The site on the DUF370 domain-containing protein from Ammonifex poses a mixed chemical problem. A greasy patch built from the target's V17, A18, I19, L20, F33 and I57 lies beside a strongly basic stretch, K13 and K14, with K73 and R42 also near the contact area. Acidic E15, E40 and E77 are interspersed, and several backbone groups are available for hydrogen bonding. A binder has to bury oily side chains against the patch, satisfy the polar groups around it, and keep its charges matched to their neighbors.

The starting point was a 94-residue helical minibinder. In its model, the loop from G23 to E27 ran along the target, with I24 on L20, F33 and I57, and F26 on A18 and L20. Helix 2 contributed Y33, I34, E37, M38 and E41, and helix 3 contributed Y46, N49, Y53, N56 and S57. The structures and the binding outcomes below are all computed estimates, drawn from predicted interfaces; nothing here has been measured.

Target sequence: MLVHLGGDVTVHKKEIVAILNSEVGEAPSTKEFLRAMRDEGRLINLAGESKRRSIVITSDKVYITYLSCSALKRRAENLLLED

Starting binder sequence: SLSEKEIEEILNGVKEILKKYFGIEFEDEGYLYIAKEMLKEDPEEYLRNLLKYVKNSFRGSKEDRKEVYNALKEVFGKYLPDAEKIVEEFLKEQ

In silico complex, binder last:
């Protein structure tokens, strides 16, 4: 079961640990976490120049996306389109 | 299958563990929706995913990482019979 995070990027729903609002990323401790992921090459910015709306934490990588938390939730819940 | 109350207790425990050991700040309900659905569908798999996340992302000592694994065991073990076995697999692989 795949969840689109923006662009051509998908992840398995099972790999998702948490989805954060991007405003959470402004906290000093969360910024430090994101910097560590970037330094290790595990932070993937899908938003580019677009507004950063969500941070998706998976067991492997962390993604910054232009999709809102509610949009990501709807994509993860849409079981009828699994074909 | 977990009740809604049991799911909320597990999610609160996970939130506190991620905050304590990884510095991740949460807004009140922002992350819970997808994790809540995963706990409804396959709580053992969600636990395995969290343990893999800790294995891949925790930067403290191995002893401190074991502390994180054991914290997850306590949180999930209240309601999942297989939680201890699953966590022990990760404790042995260190």
């Amino acid at each position: 079961m795949l969840v689109h995070l923006g662009g051509d990027v998908t992840v398995h729903k099972k790999e998702i640990v948490a989805i954060l609002n991007s405003e959470v990323g402004e906290a000093p401790s969360t910024k430090e976490f994101l910097r560590a992921m970037r330094d290790e090459g595990r932070l993937i910015n899908l938003a580019g120049e677009s507004k950063r709306r969500s941070i998706v934490i998976t067991s492997d990588k962390v993604y910054i996306t232009y999709l809102s938390c509610s949009a990501l939730k709807r994509r993860a819940e849409n079981l009828l389109l699994e074909d | 299958s977990l009740s809604e109350k049991e799911i909320e207790e597990i999610l609160n425990g996970v939130k506190e563990i991620l905050k304590k050991y990884f510095g991740i700040e949460f807004e009140d309900e922002g992350y819970l929706y997808i994790a809540k659905e995963m706990l409804k569908e396959d709580p053992e798999e969600y636990l395995r995913n969290l343990l893999k996340y800790v294995k891949n992302s925790f930067r403290g000592s191995k002893e401190d990482r074991k502390e994180v694994y054991n914290a997850l065991k306590e949180v999930f073990g209240k309601y999942l019979p297989d939680a201890e076995k699953i966590v022990e697999e990760f404790l042995k692989e260190q």

The first trial was N49Y. N49 sits on the binder's helix 3, where its side chain hydrogen-bonded to the backbone of the target's K14, E15 and I16 and to S59, and also rested against E15. Seemingly, the N49Y variant's predicted affinity for the target was lower than that of the current lead, the starting design. The model could not settle on a position for Y49. A likely reason is size: an aromatic ring is far bulkier than asparagine in a spot lined with polar contacts.

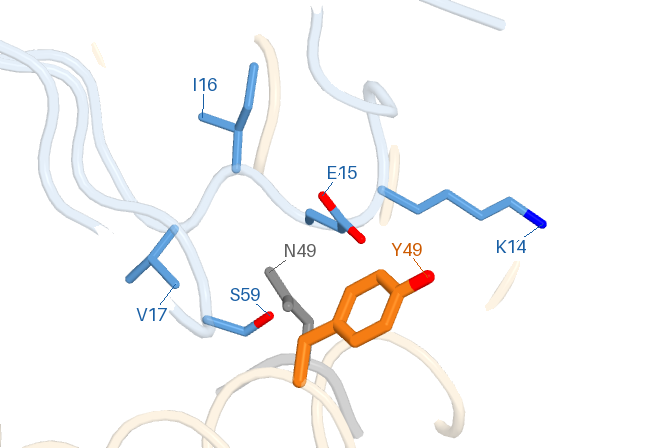
Close-up of N49Y, with the old side chain in gray, the new one in orange and the target's K14, E15, I16, V17 and S59 in blue. These views use one predicted model apiece and draw its polar contacts as dashes; the discussion ignores those that don't recur across predictions.

The second trial, Y53E, started from the same lead. Y53, also on helix 3, lay against the target's V17, F33, I57 and S59. Looking at Y53E, the predicted binding verdict was unfavorable. E53 was not placed with any confidence, and the likely problem is a negative charge set among oily side chains.

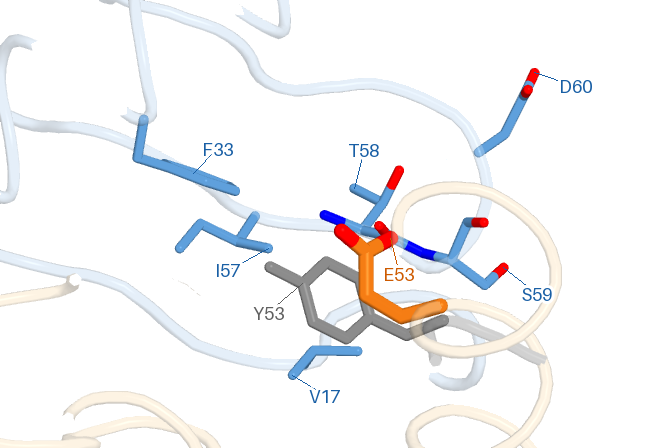
Close-up of Y53E, with the target's V17, F33, I57, T58, S59 and D60 drawn.

The third trial joined two helix 3 mutations, N49Q+S57Q, on the unchanged lead. N49 had the contacts already described, while S57 hydrogen-bonded to the target's R42. What N49Q+S57Q did to predicted binding was leave it about as it was. Q49 kept S59 and touched K14 and E15, but lost the bonds to the target's backbone. Q57 reached M37 and R42 and hydrogen-bonded to the backbone of T58 and D60. The gains and losses may have offset each other, though the pair cannot show what either mutation did alone.

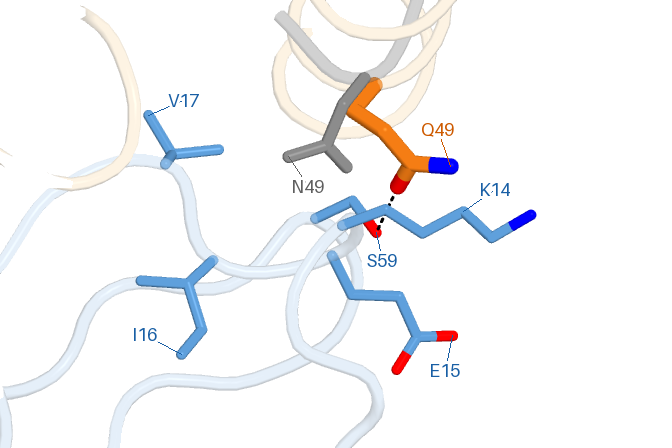
Close-up of N49Q from the N49Q+S57Q trial, with the target's K14, E15, I16, V17 and S59 drawn.

The fourth trial returned to position 49 with N49K, replacing the same asparagine and its network of hydrogen bonds. The N49K variant was expected to bind less well than the current lead. K49 had no reliable placement in the model. With the target's K13 and K14 nearby, a third positive charge was probably unwelcome.

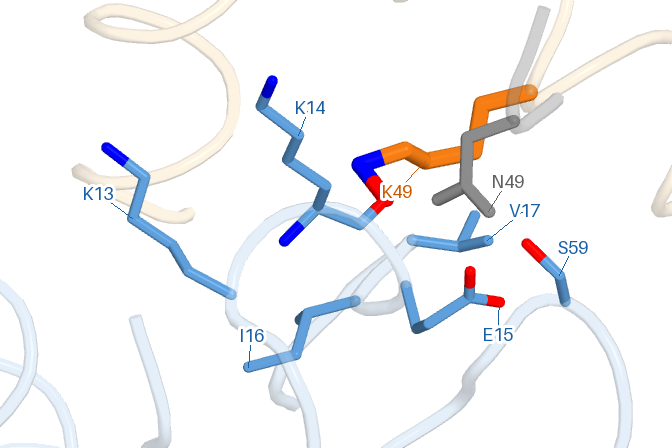
Close-up of N49K, with the target's K13, K14, E15, I16, V17 and S59 drawn.

The fifth trial was Y31I, in the loop leading into the binder's helix 2. Y31 made only marginal contact with the target's I19 and L20. Looking at Y31I, the predicted verdict was neutral, and the lead stayed in place. I31 paired with I19 backbone to backbone, a contact that does not depend on the side chain's chemistry. That may be why the swap mattered little.

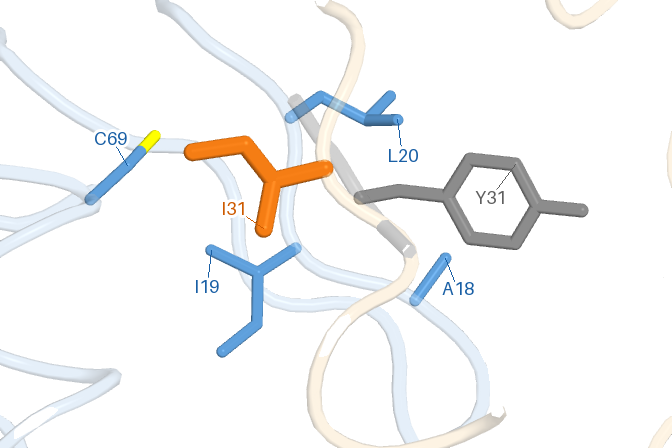
Close-up of Y31I, with the target's A18, I19, L20 and C69 drawn.

The sixth trial was L18Y, on helix 1. L18 sat at the fringe of the interface, grazing the target's V17. What L18Y did to predicted binding was weaken it. The new tyrosine could not be positioned confidently, and its extra bulk is the plainest suspect.

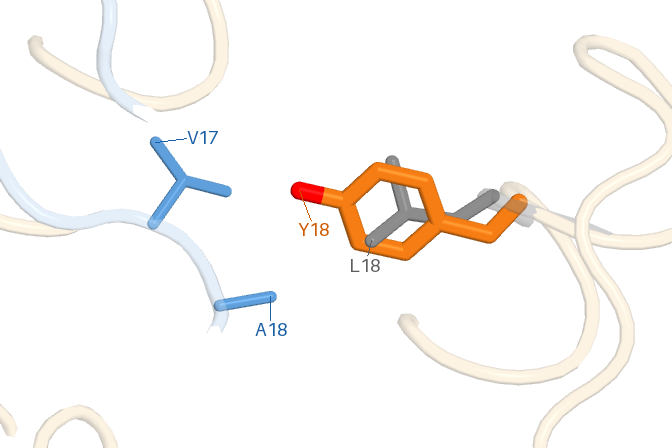
Close-up of L18Y, with the target's V17 and A18 drawn.

The seventh trial was E27Q, in the binding loop, where E27 leaned on the target's V24. The E27Q variant's predicted affinity was about the same as the current lead's. Q27 kept the V24 contact, which did not rely on the charge. Elsewhere, Y33 gained a hydrogen bond to E77, while E37 lost its salt bridge to K13 and I34 its contact with A76, with no clear net effect.

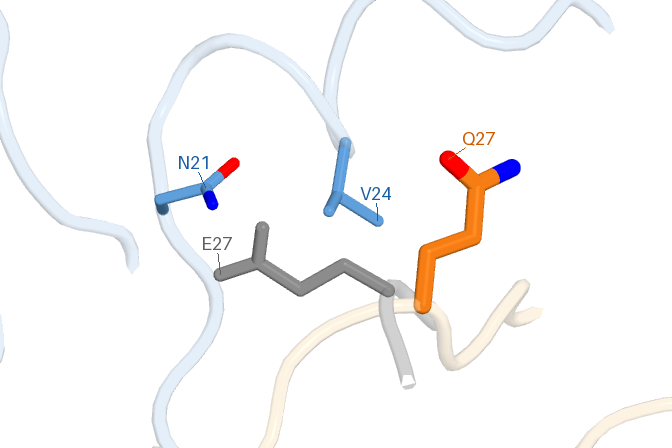
Close-up of E27Q, with the target's N21 and V24 drawn.

The eighth trial was Y33K, on helix 2, where Y33 lay against the target's K73. Looking at Y33K, the predicted verdict was unfavorable. K33 still touched K73, but now as one positive charge beside another, and that repulsion probably outweighed the new contacts D28 made with N21 and C69.

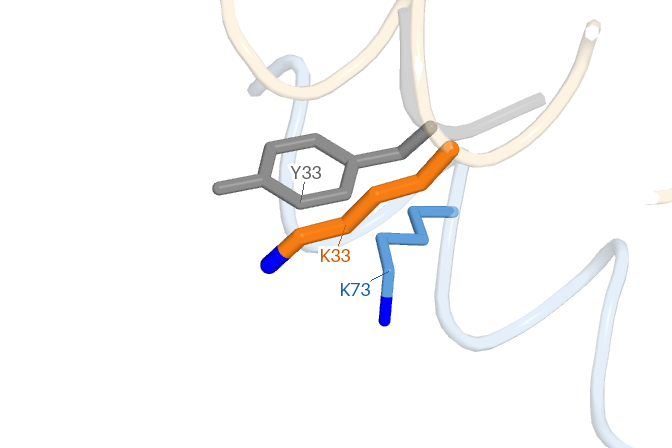
Close-up of Y33K, with the target's K73 drawn.

The ninth trial was I34E, one residue further along helix 2. I34 was buried against the target's I16, I19, K73 and A76. What I34E did to predicted binding was weaken it. E34 had only slight contact with K13 and A76, and the salt bridge between E37 and K13 disappeared as well. The likely cost was trading an oily side chain for a charged one beside I16 and I19.

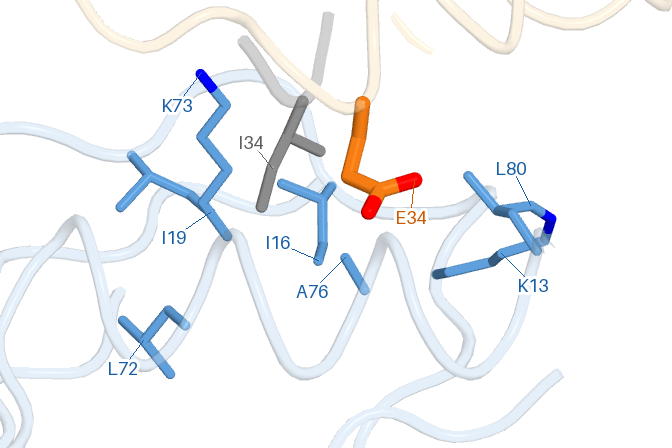
Close-up of I34E, with the target's K13, I16, I19, L72, K73, A76 and L80 drawn.

The tenth trial was K52P, on helix 3, where K52 just brushed the target's S59. The K52P variant was predicted to bind about as well as the current lead. P52 rested more firmly on S59, and E45 formed a salt bridge with K14, but E37 lost its bridge to K13 and N49 lost its contacts with E15. These changes pull in both directions, and the contacts do not say which matter most.

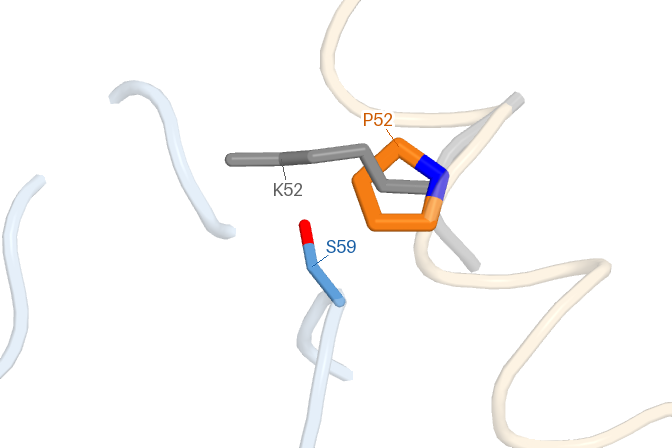
Close-up of K52P, with the target's S59 drawn.

The eleventh trial combined Y46L+N49Y on helix 3. Y46 hydrogen-bonded to the backbone of the target's V17, and N49 held its usual polar contacts. Looking at Y46L+N49Y, the predicted verdict was strongly unfavorable, a much larger drop than most. Neither new side chain was confidently placed. Leucine cannot make the side-chain hydrogen bond that tyrosine made, which may have added to the harm already seen with N49Y, although Y46L was never tried alone.

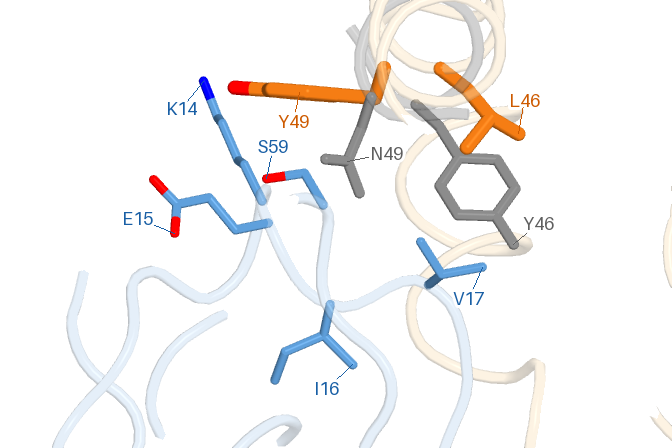
Close-up of Y46L+N49Y, with the target's K14, E15, I16, V17 and S59 drawn.

The twelfth trial was N49T, again replacing the asparagine that bonded to K14, E15, I16 and S59. What N49T did to predicted binding was strengthen it, by a large margin, and the variant became the current lead. T49 kept the hydrogen bond to the backbone of K14 and the contact with E15, but gave up the others. Threonine is compact, uncharged and still able to hydrogen-bond, which suits the spot. Even so, fewer listed contacts do not explain so large a gain.

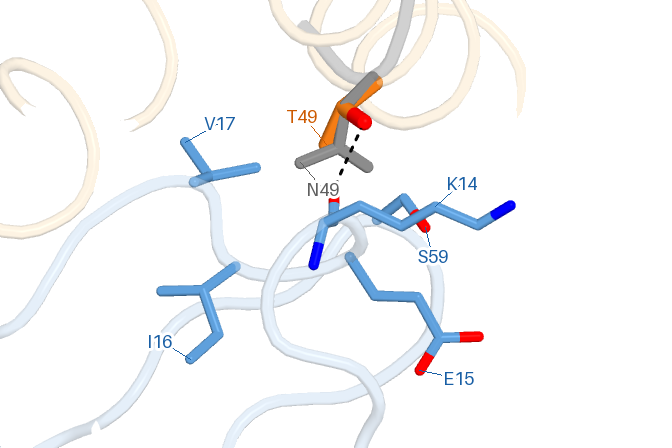
Close-up of N49T, with the target's K14, E15, I16, V17 and S59 drawn.

The thirteenth trial placed E25I on the T49 lead. E25, in the binding loop, touched the target's A27 and hydrogen-bonded to T30 through its own backbone. The E25I variant's predicted affinity was about equal to the current lead's. I25 retained both contacts, so the side chain's charge apparently counted for little here.

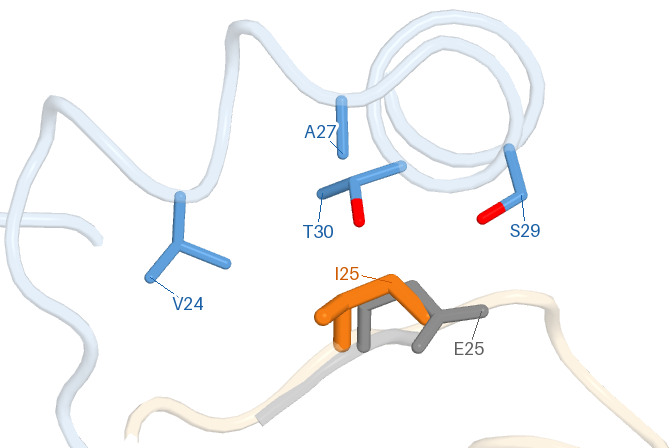
Close-up of E25I, with the target's V24, A27, S29 and T30 drawn.

The fourteenth trial was S57V, also on the T49 lead, where S57 hydrogen-bonded to the target's R42. Looking at S57V, the predicted verdict was favorable, and the variant became the current lead. V57 gave up R42 and settled against M37 instead. An oily side chain meeting another is a plausible source of the gain, and I24 also regained its contact with L20.

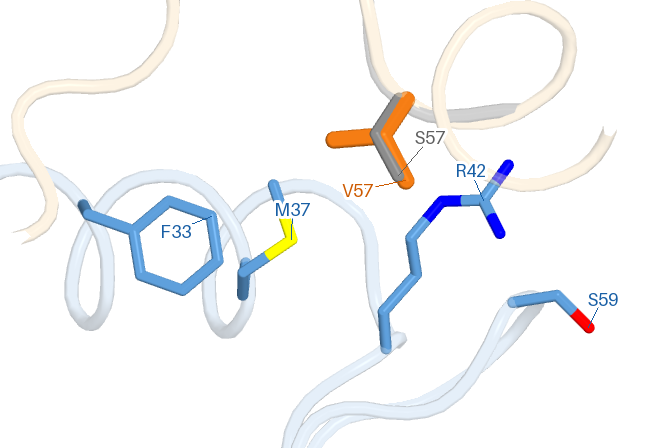
Close-up of S57V, with the target's F33, M37, R42 and S59 drawn.

The fifteenth trial added Y53F+D64E to the lead carrying T49 and V57. Y53 lay on the target's V17, I57 and S59, while D64, on helix 4, had no steady contact with the target. What Y53F+D64E did to predicted binding was strengthen it, and the pair was carried forward. F53 covered V17, F33, I57 and S59, and E64 still made no steady contact. Losing a polar hydroxyl in an oily setting may have helped, but the two mutations were not separated.

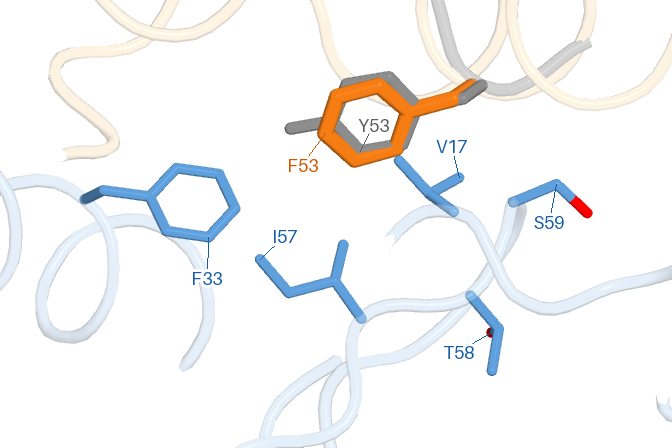
Close-up of Y53F from the Y53F+D64E trial, with the target's V17, F33, I57, T58 and S59 drawn.

The sixteenth trial tested L18V+F22L on that newest lead. Both residues are on helix 1, with L18 against the target's V17 and F22 against F33. The L18V+F22L variant's predicted affinity was lower than the current lead's. V18 had no steady contact, and L22 only skimmed F33. Two smaller side chains probably covered the target less well, though the blame cannot be divided between them.

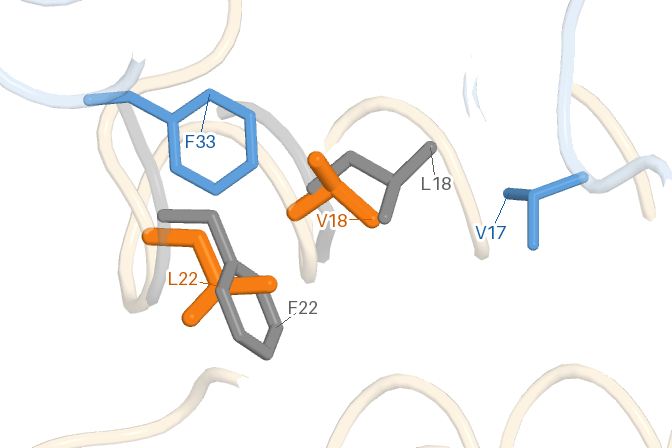
Close-up of L18V+F22L, with the target's V17 and F33 drawn.

The overall best was therefore the lead from the fifteenth trial, carrying N49T+S57V+Y53F+D64E. It was predicted to bind far better than the starting design.

Final binder sequence: SLSEKEIEEILNGVKEILKKYFGIEFEDEGYLYIAKEMLKEDPEEYLRTLLKFVKNVFRGSKEERKEVYNALKEVFGKYLPDAEKIVEEFLKEQ

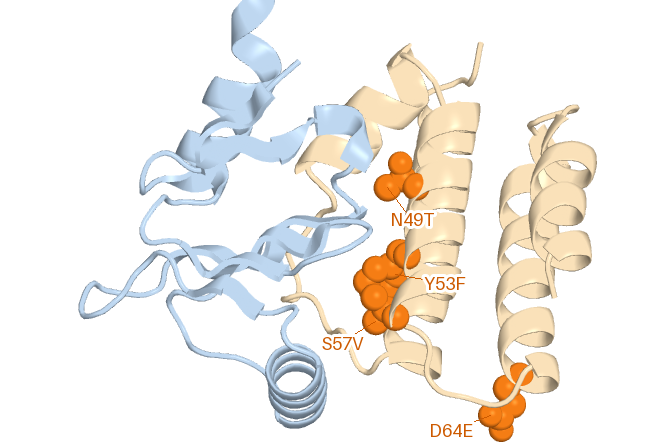
The whole final complex, with the target in pale blue, the binder in pale orange and the side chains that differ from the start as orange spheres.

For this target, the predictions favor an oily core with carefully matched edges. Position 53 wants an uncharged aromatic against V17, F33 and I57; phenylalanine is promising, though it was only tested alongside D64E. Position 34 wants an oily side chain beside I16 and I19, not an acid. Position 57 did well with valine against M37. On helix 1, leucine at 18 and phenylalanine at 22 look worth keeping: tyrosine at 18 was unfavorable, and so was trimming both together. Position 49 is the most sensitive spot tested, favoring compact, neutral threonine and disfavoring tyrosine and lysine. Y46, with its hydrogen bond to V17's backbone, is best retained, although the evidence against leucine comes only from a pair. Near K13, K14 and K73, added positive charge is best avoided: lysine fared poorly at both 33 and 49, while E41 forms a salt bridge with K13 in the final model. Positions 25, 27, 31 and 52 tolerated the changes tried, so they offer room for other needs. The loop residues I24 and F26 fill the oily patch in the model but were never varied, so their importance remains an inference.